# Fitting a nanobody to ribonuclease P protein component 2

How does a binder cover greasy side chains while accommodating the polar groups among them? That is the problem posed by this site on archaeal ribonuclease P protein component 2. Its helices present nonpolar Phe39, Leu40, Ile69, Ala70 and Leu74 alongside Arg38, Asp66, Thr67 and Ser73. Loops add Gln63, Tyr64 and Arg76, and a strand adds Asn86. All structures and binding effects here come from computation rather than experiment.

Target sequence: MILPSSRHKKRYIYFEVISDEKVFKDEVKKGIYDTALRFLGEDGFSKAGIQIVNDNIIRVDSQYKDTMIAVLSLVRRIGEKQIVINTLKTSGSIKKLAKNEVLKKDGKRFSQ

Starting nanobody: EVQLVESGGGLVQAGGSLRLSCVASGINDRTSAIAWYRQPPGNERDWVATIASGEKRIADSVKGRFTVSRDNAKNTLYLQMNSLEPEDTATYYCWDLIRKIWGQGTLVTVSS

Backbone model:
């Protein structure tokens, strides 16, 4: 039996959220999904395979990596709050992103 | 057919300026959601700027030095690059978010 997941290449995008105000994780998730749906439409949104796999990592179908980075750059508001989402790194392996997040702790790391 | 063509790259000394162009041909409305990326030698493509529906975003690493603009009459996007540094050396690409189309790229080399 062929494993379906082995036929779909995935990319993981590590991002940070910058805001002057507290922004909750669910608000960020909704803002990302709403923005992606607005720019990609229902068909593109479905094909992108967007999944927020933890607070700061998004999994997408690999051919949508650059699209999703651009979409993240367009997220500006969550409700009344102004935010900026910066893409910091991408990888085909979530393990590499988690390791790099720990190694970059003395830099900027923002929770939502 | 639909194509994105970048131009304006070249060799420039550190501190110099270049203006890149991205011309969209074959469609009239495809400049509405375009991003600039760059690929340094031996590295993955990094996001630089996005322009969509009147929104503009610039990567923090080049903020204050690069600006993005658009001429809708010519279906052309511009990336103005000032105060260039050797680290800006890369092939610069434009990317259509909706059609997932890359241009062929234009090489920028910044010498120290």
């Amino acid at each position: 039996m062929i494993l379906p997941s082995s036929r779909h290449k995935k990319r993981y995008i590590y991002f940070e959220v910058i805001s002057d105000e507290k922004v909750f994780k669910d608000e960020v998730k909704k803002g990302i999904y709403d923005t992606a749906l607005r720019f990609l439409g229902e068909d593109g949104f479905s094909k992108a395979g967007i999944q927020i796999v933890n607070d700061n990592i998004i999994r997408v179908d690999s051919q949508y990596k650059d699209t999703m980075i651009a979409v993240l750059s367009l997220v500006r508001r969550i409700g009344e709050k102004q935010i900026v989402i910066n893409t910091l790194k991408t990888s085909g392996s979530i393990k590499k992103l988690a390791k790099n997040e720990v190694l970059k702790k003395d830099g900027k790391r923002f929770s939502q | 057919e639909v194509q994105l063509v970048e131009s304006g790259g070249g060799l420039v000394q550190a501190g110099g300026s270049l203006r890149l162009s991205c011309v969209a041909s074959g469609i009239n409305d495809r400049t509405s959601a375009i991003a600039w990326y760059r690929q340094p030698p031996g590295n993955e493509r990094d996001w630089v700027a996005t322009i969509a529906s009147g929104e503009k975003r610039i990567a923090d690493s080049v903020k204050g030095r690069f600006t993005v603009s658009r001429d809708n009459a010519k279906n052309t996007l511009y990336l103005q690059m000032n105060s260039l540094e050797p680290e800006d050396t890369a092939t610069y690409y434009c990317w259509d978010l909706i059609r997932k189309i890359w241009g062929q790229g234009t090489l920028v080399t910044v010498s120290s």

Numbering runs sequentially along each chain and follows no antibody scheme. Every mutation is in the nanobody, and each mutant is built from and compared with the reference, the best design so far.

## 1. K56S

What happens when CDR2's Lys56 becomes serine? The mutant is predicted to bind better and becomes the reference. Lysine has no lasting target contact, and serine only grazes the target's Arg76. Next door, the binder's Arg57 trades a hydrogen bond to the target's Ser73 backbone for bonds to Asn86 and the Ile85 backbone, while the binder's Trp95 loses its packing against Thr67. The benefit may come from this rearrangement, or from removing a positive charge near Arg76.

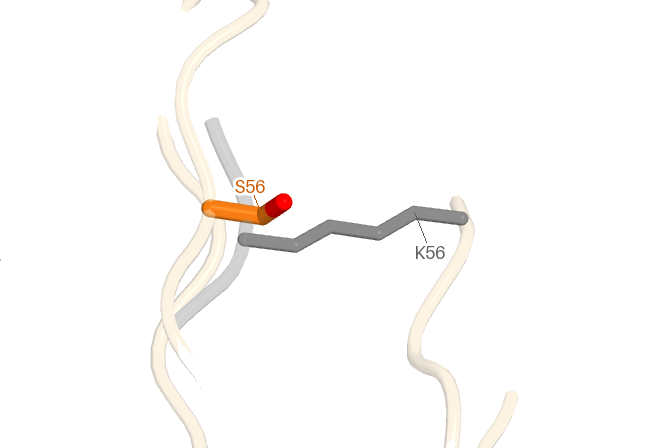
K56S has no target residue near enough to draw; close-ups show old side chains in gray, new ones in orange and target residues in blue. Dashes in these pictures mark polar contacts in a single prediction; the discussion ignores those that don't recur across predictions.

## 2. A33Y

How does tyrosine fare in place of CDR1's Ala33? Computed binding goes down sharply. Alanine just brushes the target's Phe39, whereas the mutant cannot be placed reliably on the target. A large aromatic ring probably needs more room than this spot offers.

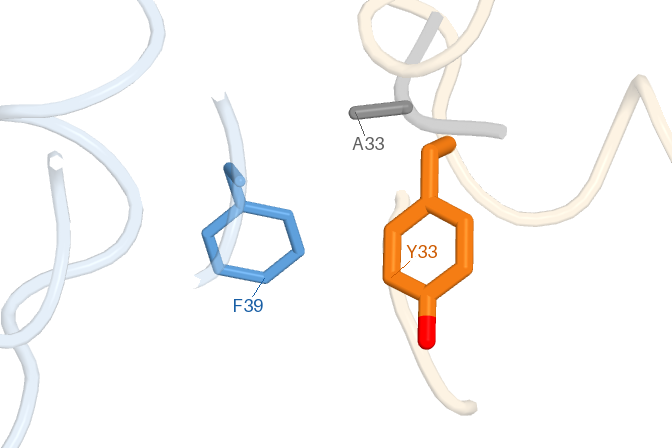
A33Y is shown with the target's Phe39.

## 3. T50Q

What follows from changing CDR2's Thr50 to glutamine? The change is predicted to weaken binding greatly. Threonine hydrogen-bonds to the target's Ser73 and rests against Leu74; with glutamine, no dependable binding arrangement emerges. Glutamine can also form hydrogen bonds, but is probably too long for this space.

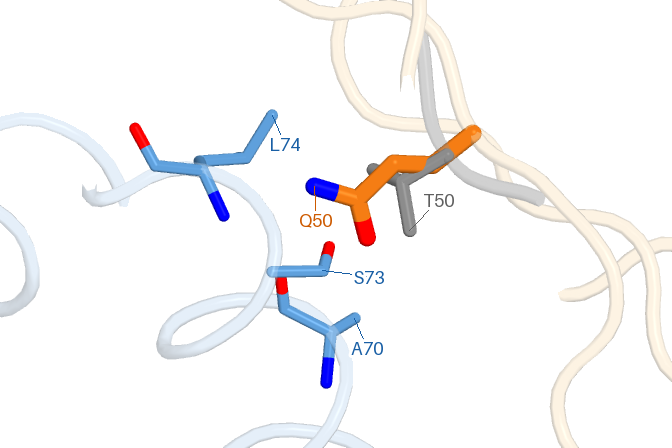
T50Q, laid onto the earlier design's pose, is shown with the target's Ala70, Ser73 and Leu74.

## 4. K100L

What does leucine do in place of CDR3's Lys100? It is expected to enhance affinity greatly, and this mutant becomes the reference. Lysine lies against the target's Tyr64, while leucine touches both Tyr64 and Gln63. Elsewhere, the binder's Trp95 gains a hydrogen bond to the target's Thr67, and the binder's Ala52 loses contact with Leu74. Leucine plausibly covers the aromatic ring without the cost of partly burying a charge.

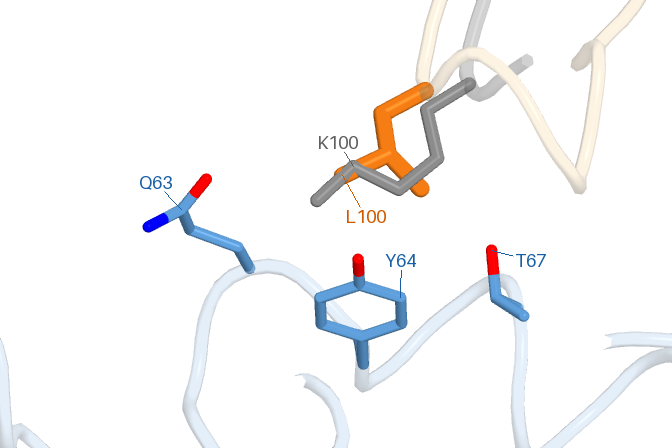
K100L is shown with the target's Gln63, Tyr64 and Thr67.

## 5. S53F

How does the design respond to phenylalanine at CDR2's Ser53? The mutant underperforms in silico. Serine only skims the target's Phe39, and phenylalanine settles against it. The added contact does not explain the loss, though it shows that pairing aromatic rings need not improve a design.

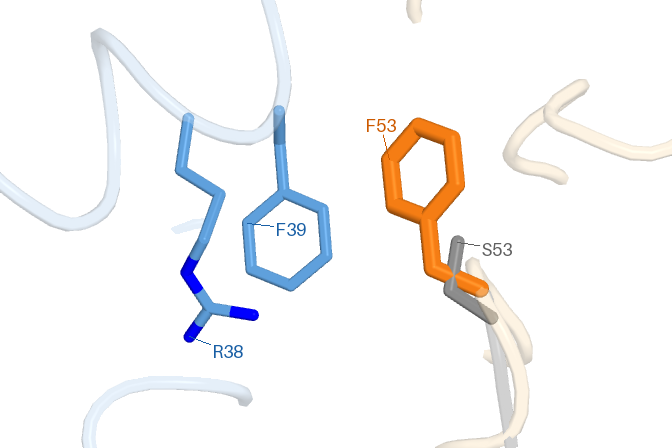
S53F is shown with the target's Arg38 and Phe39.

## 6. I98G

What if CDR3's Ile98 becomes glycine? This is expected to reduce affinity. Isoleucine leans on the target's Leu40, while glycine keeps no regular contact. The likely cost is lost hydrophobic burial, perhaps compounded by a floppier loop.

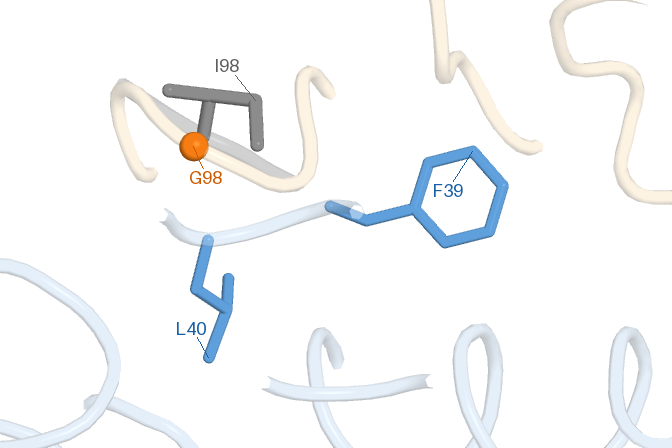
I98G is shown with the target's Phe39 and Leu40.

## 7. A52V

What is the effect of valine at CDR2's Ala52? The mutant is predicted to bind worse. Alanine contacts the target's Phe39, and valine reaches both Phe39 and Leu74. The contacts alone do not account for the decline; valine's extra methyl groups may crowd an already close fit.

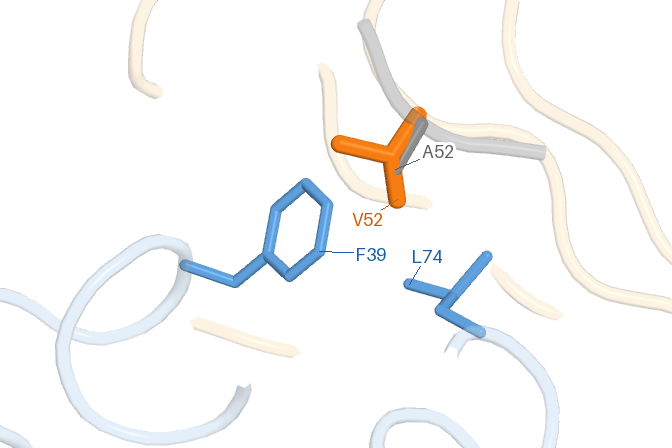
A52V is shown with the target's Phe39 and Leu74.

## 8. L100I

How does isoleucine compare with its isomer at CDR3's Leu100? It underperforms in silico by a wide margin. Isoleucine keeps leucine's contact with the target's Tyr64 but misses Gln63, although the binder's Ala52 regains the target's Leu74. Since the isomers are similarly hydrophobic, shape is the likely cause: isoleucine branches closer to the backbone.

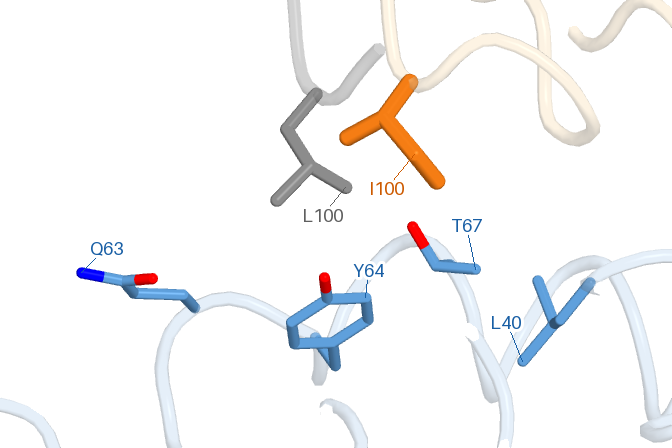
L100I is shown with the target's Leu40, Gln63, Tyr64 and Thr67.

## 9. S56E

What does glutamate do in place of CDR2's Ser56? Computed binding is about the same, so serine stays. The faint contact with the target's Arg76 disappears, no salt bridge replaces it, and the binder's Arg57 picks up the target's Leu74. Serine's earlier advantage therefore seems to owe more to removing lysine than to any contact of its own.

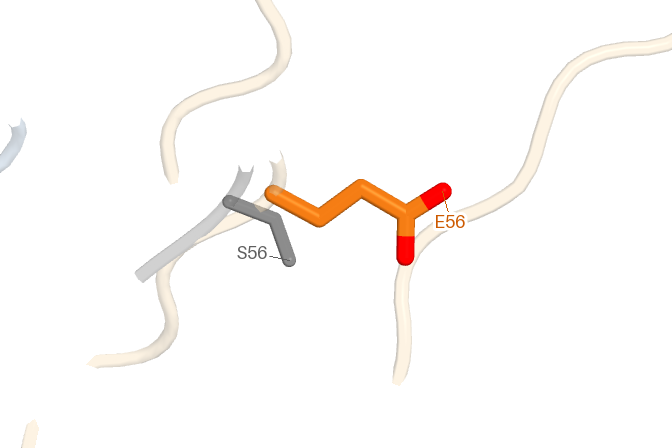
S56E is shown with no target residue close enough to draw.

## 10. R57L

What happens when leucine replaces CDR2's Arg57? Computed binding falls steeply. Arginine lies along the target's Ser73 and hydrogen-bonds to Asn86 and the Ile85 backbone. Leucine touches Ser73 and Arg76, but its side chain cannot make those bonds. The binder's Glu55 also loses a salt bridge to the target's Arg38, while the binder's Ala52 gains contact with Leu74. The new packing apparently cannot repay the lost polar interactions.

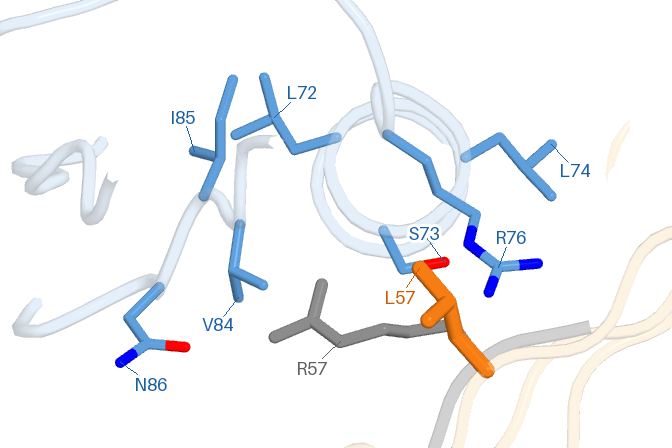
R57L is shown with target residues including Ser73, Arg76, Ile85 and Asn86.

## 11. L100A

How does alanine serve in place of CDR3's Leu100? It is predicted to weaken binding substantially. Alanine still touches the target's Tyr64 but falls short of Gln63. Of the residues tried here, only leucine reaches both, suggesting that its length and shape matter together.

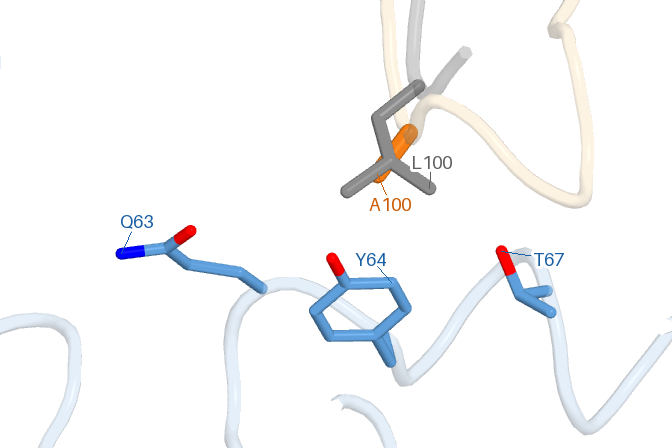
L100A is shown with the target's Gln63, Tyr64 and Thr67.

## 12. L97Y

What comes of exchanging CDR3's Leu97 for tyrosine? The mutant is predicted to bind far worse. Leucine nestles against the target's Thr67 and Ala70, and its backbone hydrogen-bonds to Thr67. The tyrosine mutant has no trustworthy placement, perhaps because a long, rigid ring cannot fit so close to the helix.

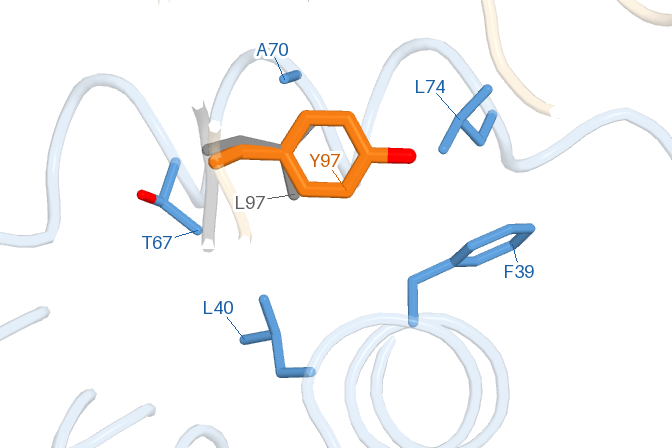
L97Y is shown with the target's Phe39, Leu40, Thr67, Ala70 and Leu74.

## 13. A35Q

What if glutamine stands in for CDR1's Ala35? This is expected to reduce affinity severely. Alanine lightly touches the target's Ala70, and with glutamine the model of the complex becomes uncertain. Two facing methyl groups probably leave little space for a longer side chain with an amide to satisfy.

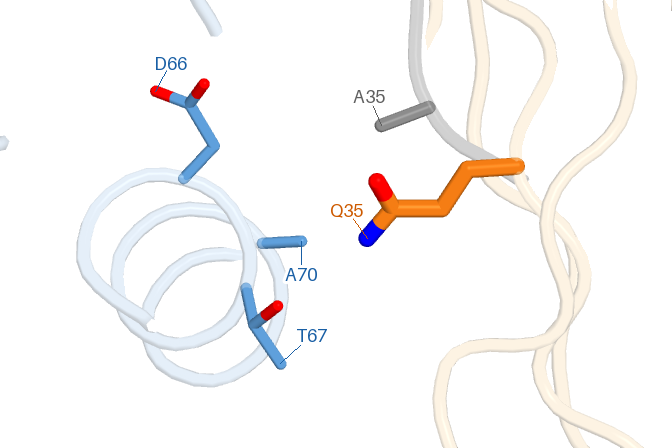
A35Q is shown with the target's Asp66, Thr67 and Ala70.

## 14. T50V

How does valine fare at CDR2's Thr50? Predicted affinity is essentially unchanged, and threonine is kept. Valine gives up the hydrogen bond to the target's Ser73, retains Leu74 and adds Ala70. The binder's Trp47 and Arg57 also gain contacts with the target's Ala70 and Leu74, respectively. Valine has nearly threonine's shape, so extra packing may offset the missing bond.

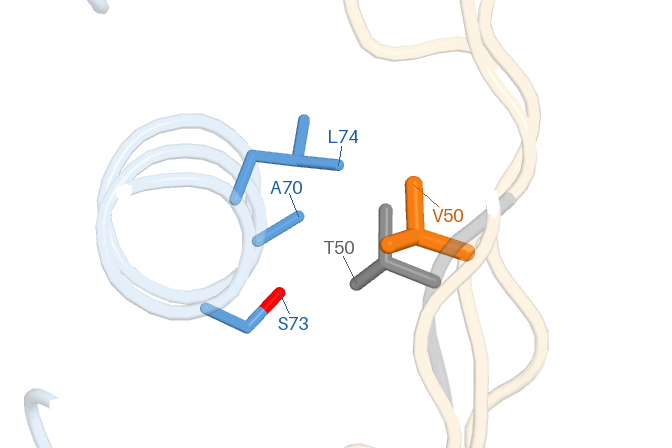
T50V is shown with the target's Ala70, Ser73 and Leu74.

## 15. L97I

What does isoleucine do at CDR3's Leu97? It performs about equally in silico, and leucine remains. Both residues sit against the target's Thr67 and Ala70 and make the backbone hydrogen bond to Thr67. Unlike binder position 100, this spot seems to accept either branching pattern.

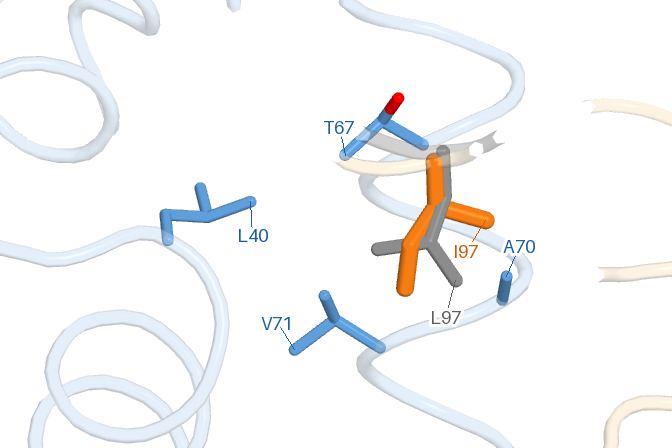
L97I is shown with the target's Leu40, Thr67, Ala70 and Val71.

## 16. T50G

What results from glycine at CDR2's Thr50? Computed binding goes down a long way. The contacts with the target's Ser73 and Leu74 vanish, and the nanobody shifts, leaving glycine just grazing the target's Val102 and Leu103. The binder's Tyr37 and Trp47 lose their packing against the target's Asp66 and Ile69, respectively, and the binder's Glu55 loses its salt bridge to Arg38. A compact, branched side chain here appears to help seat the whole interface.

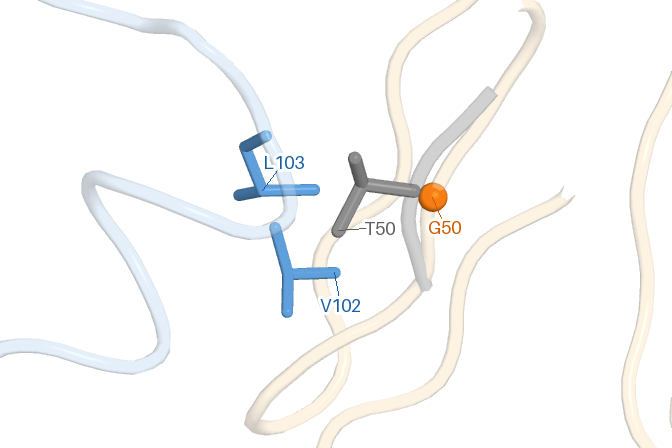
T50G, with the old binder laid onto the new pose, is shown with the target's Val102 and Leu103.

## 17. A33P

How does proline fare in place of CDR1's Ala33? The mutant outperforms the reference in silico and replaces it. In this reference, alanine has no persistent target contact, while proline just brushes the target's Phe39. So light a touch explains little. Proline may stiffen CDR1 while staying compact enough to fit where tyrosine apparently cannot.

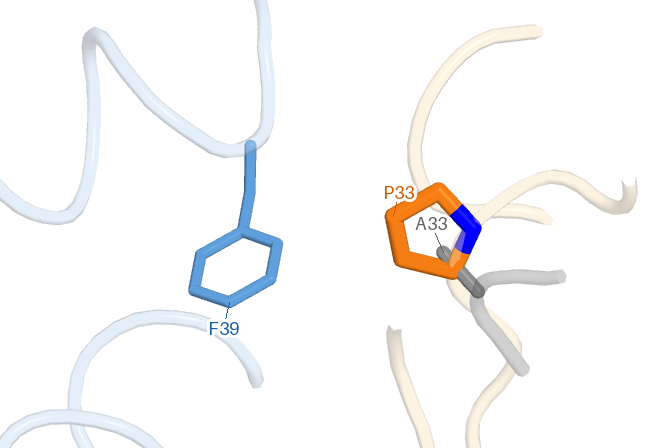
A33P is shown with the target's Phe39.

## What the target wants

The best design carries K56S, K100L and A33P. It is predicted to bind far better than the starting nanobody, and its interface is modelled with confidence.

Final nanobody: EVQLVESGGGLVQAGGSLRLSCVASGINDRTSPIAWYRQPPGNERDWVATIASGESRIADSVKGRFTVSRDNAKNTLYLQMNSLEPEDTATYYCWDLIRLIWGQGTLVTVSS

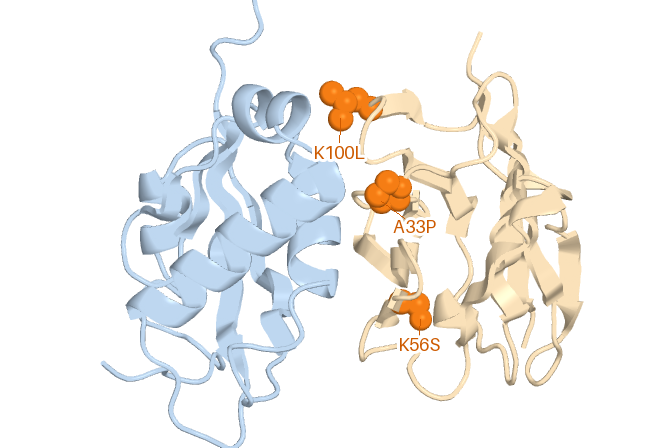
The final complex shows the target in pale blue, the binder in pale orange and the side chains that differ from the start as orange spheres.

The predictions favor closely fitted aliphatic side chains in CDR3: leucine at 100 against the target's Tyr64, isoleucine at 98 against Leu40, and leucine or isoleucine at 97 against Thr67 and Ala70. In CDR1 and CDR2 they favor compact residues: proline at 33, alanine at 35 and 52, serine at 53, threonine or valine at 50, and serine or glutamate over lysine at 56.

They also favor arginine over leucine at binder position 57, although its hydrogen bonds to the target's Ile85 and Asn86 are absent from the final model, as is the contact between the binder's Leu100 and the target's Gln63. Several binder residues support the interface but are untested by mutation. Tyr37, Trp95 and Trp102 surround the target's Asp66, Trp47 covers the target's Ile69 and Ser73, and Glu55 pairs with the target's Arg38.

The predictions argue against aromatic rings at binder positions 33, 53 and 97, glutamine at 35 and 50, valine at 52, glycine at 50 and 98, and lysine, isoleucine or alanine at 100. On this surface, they favor side chains of the right size and shape over those that merely add contact.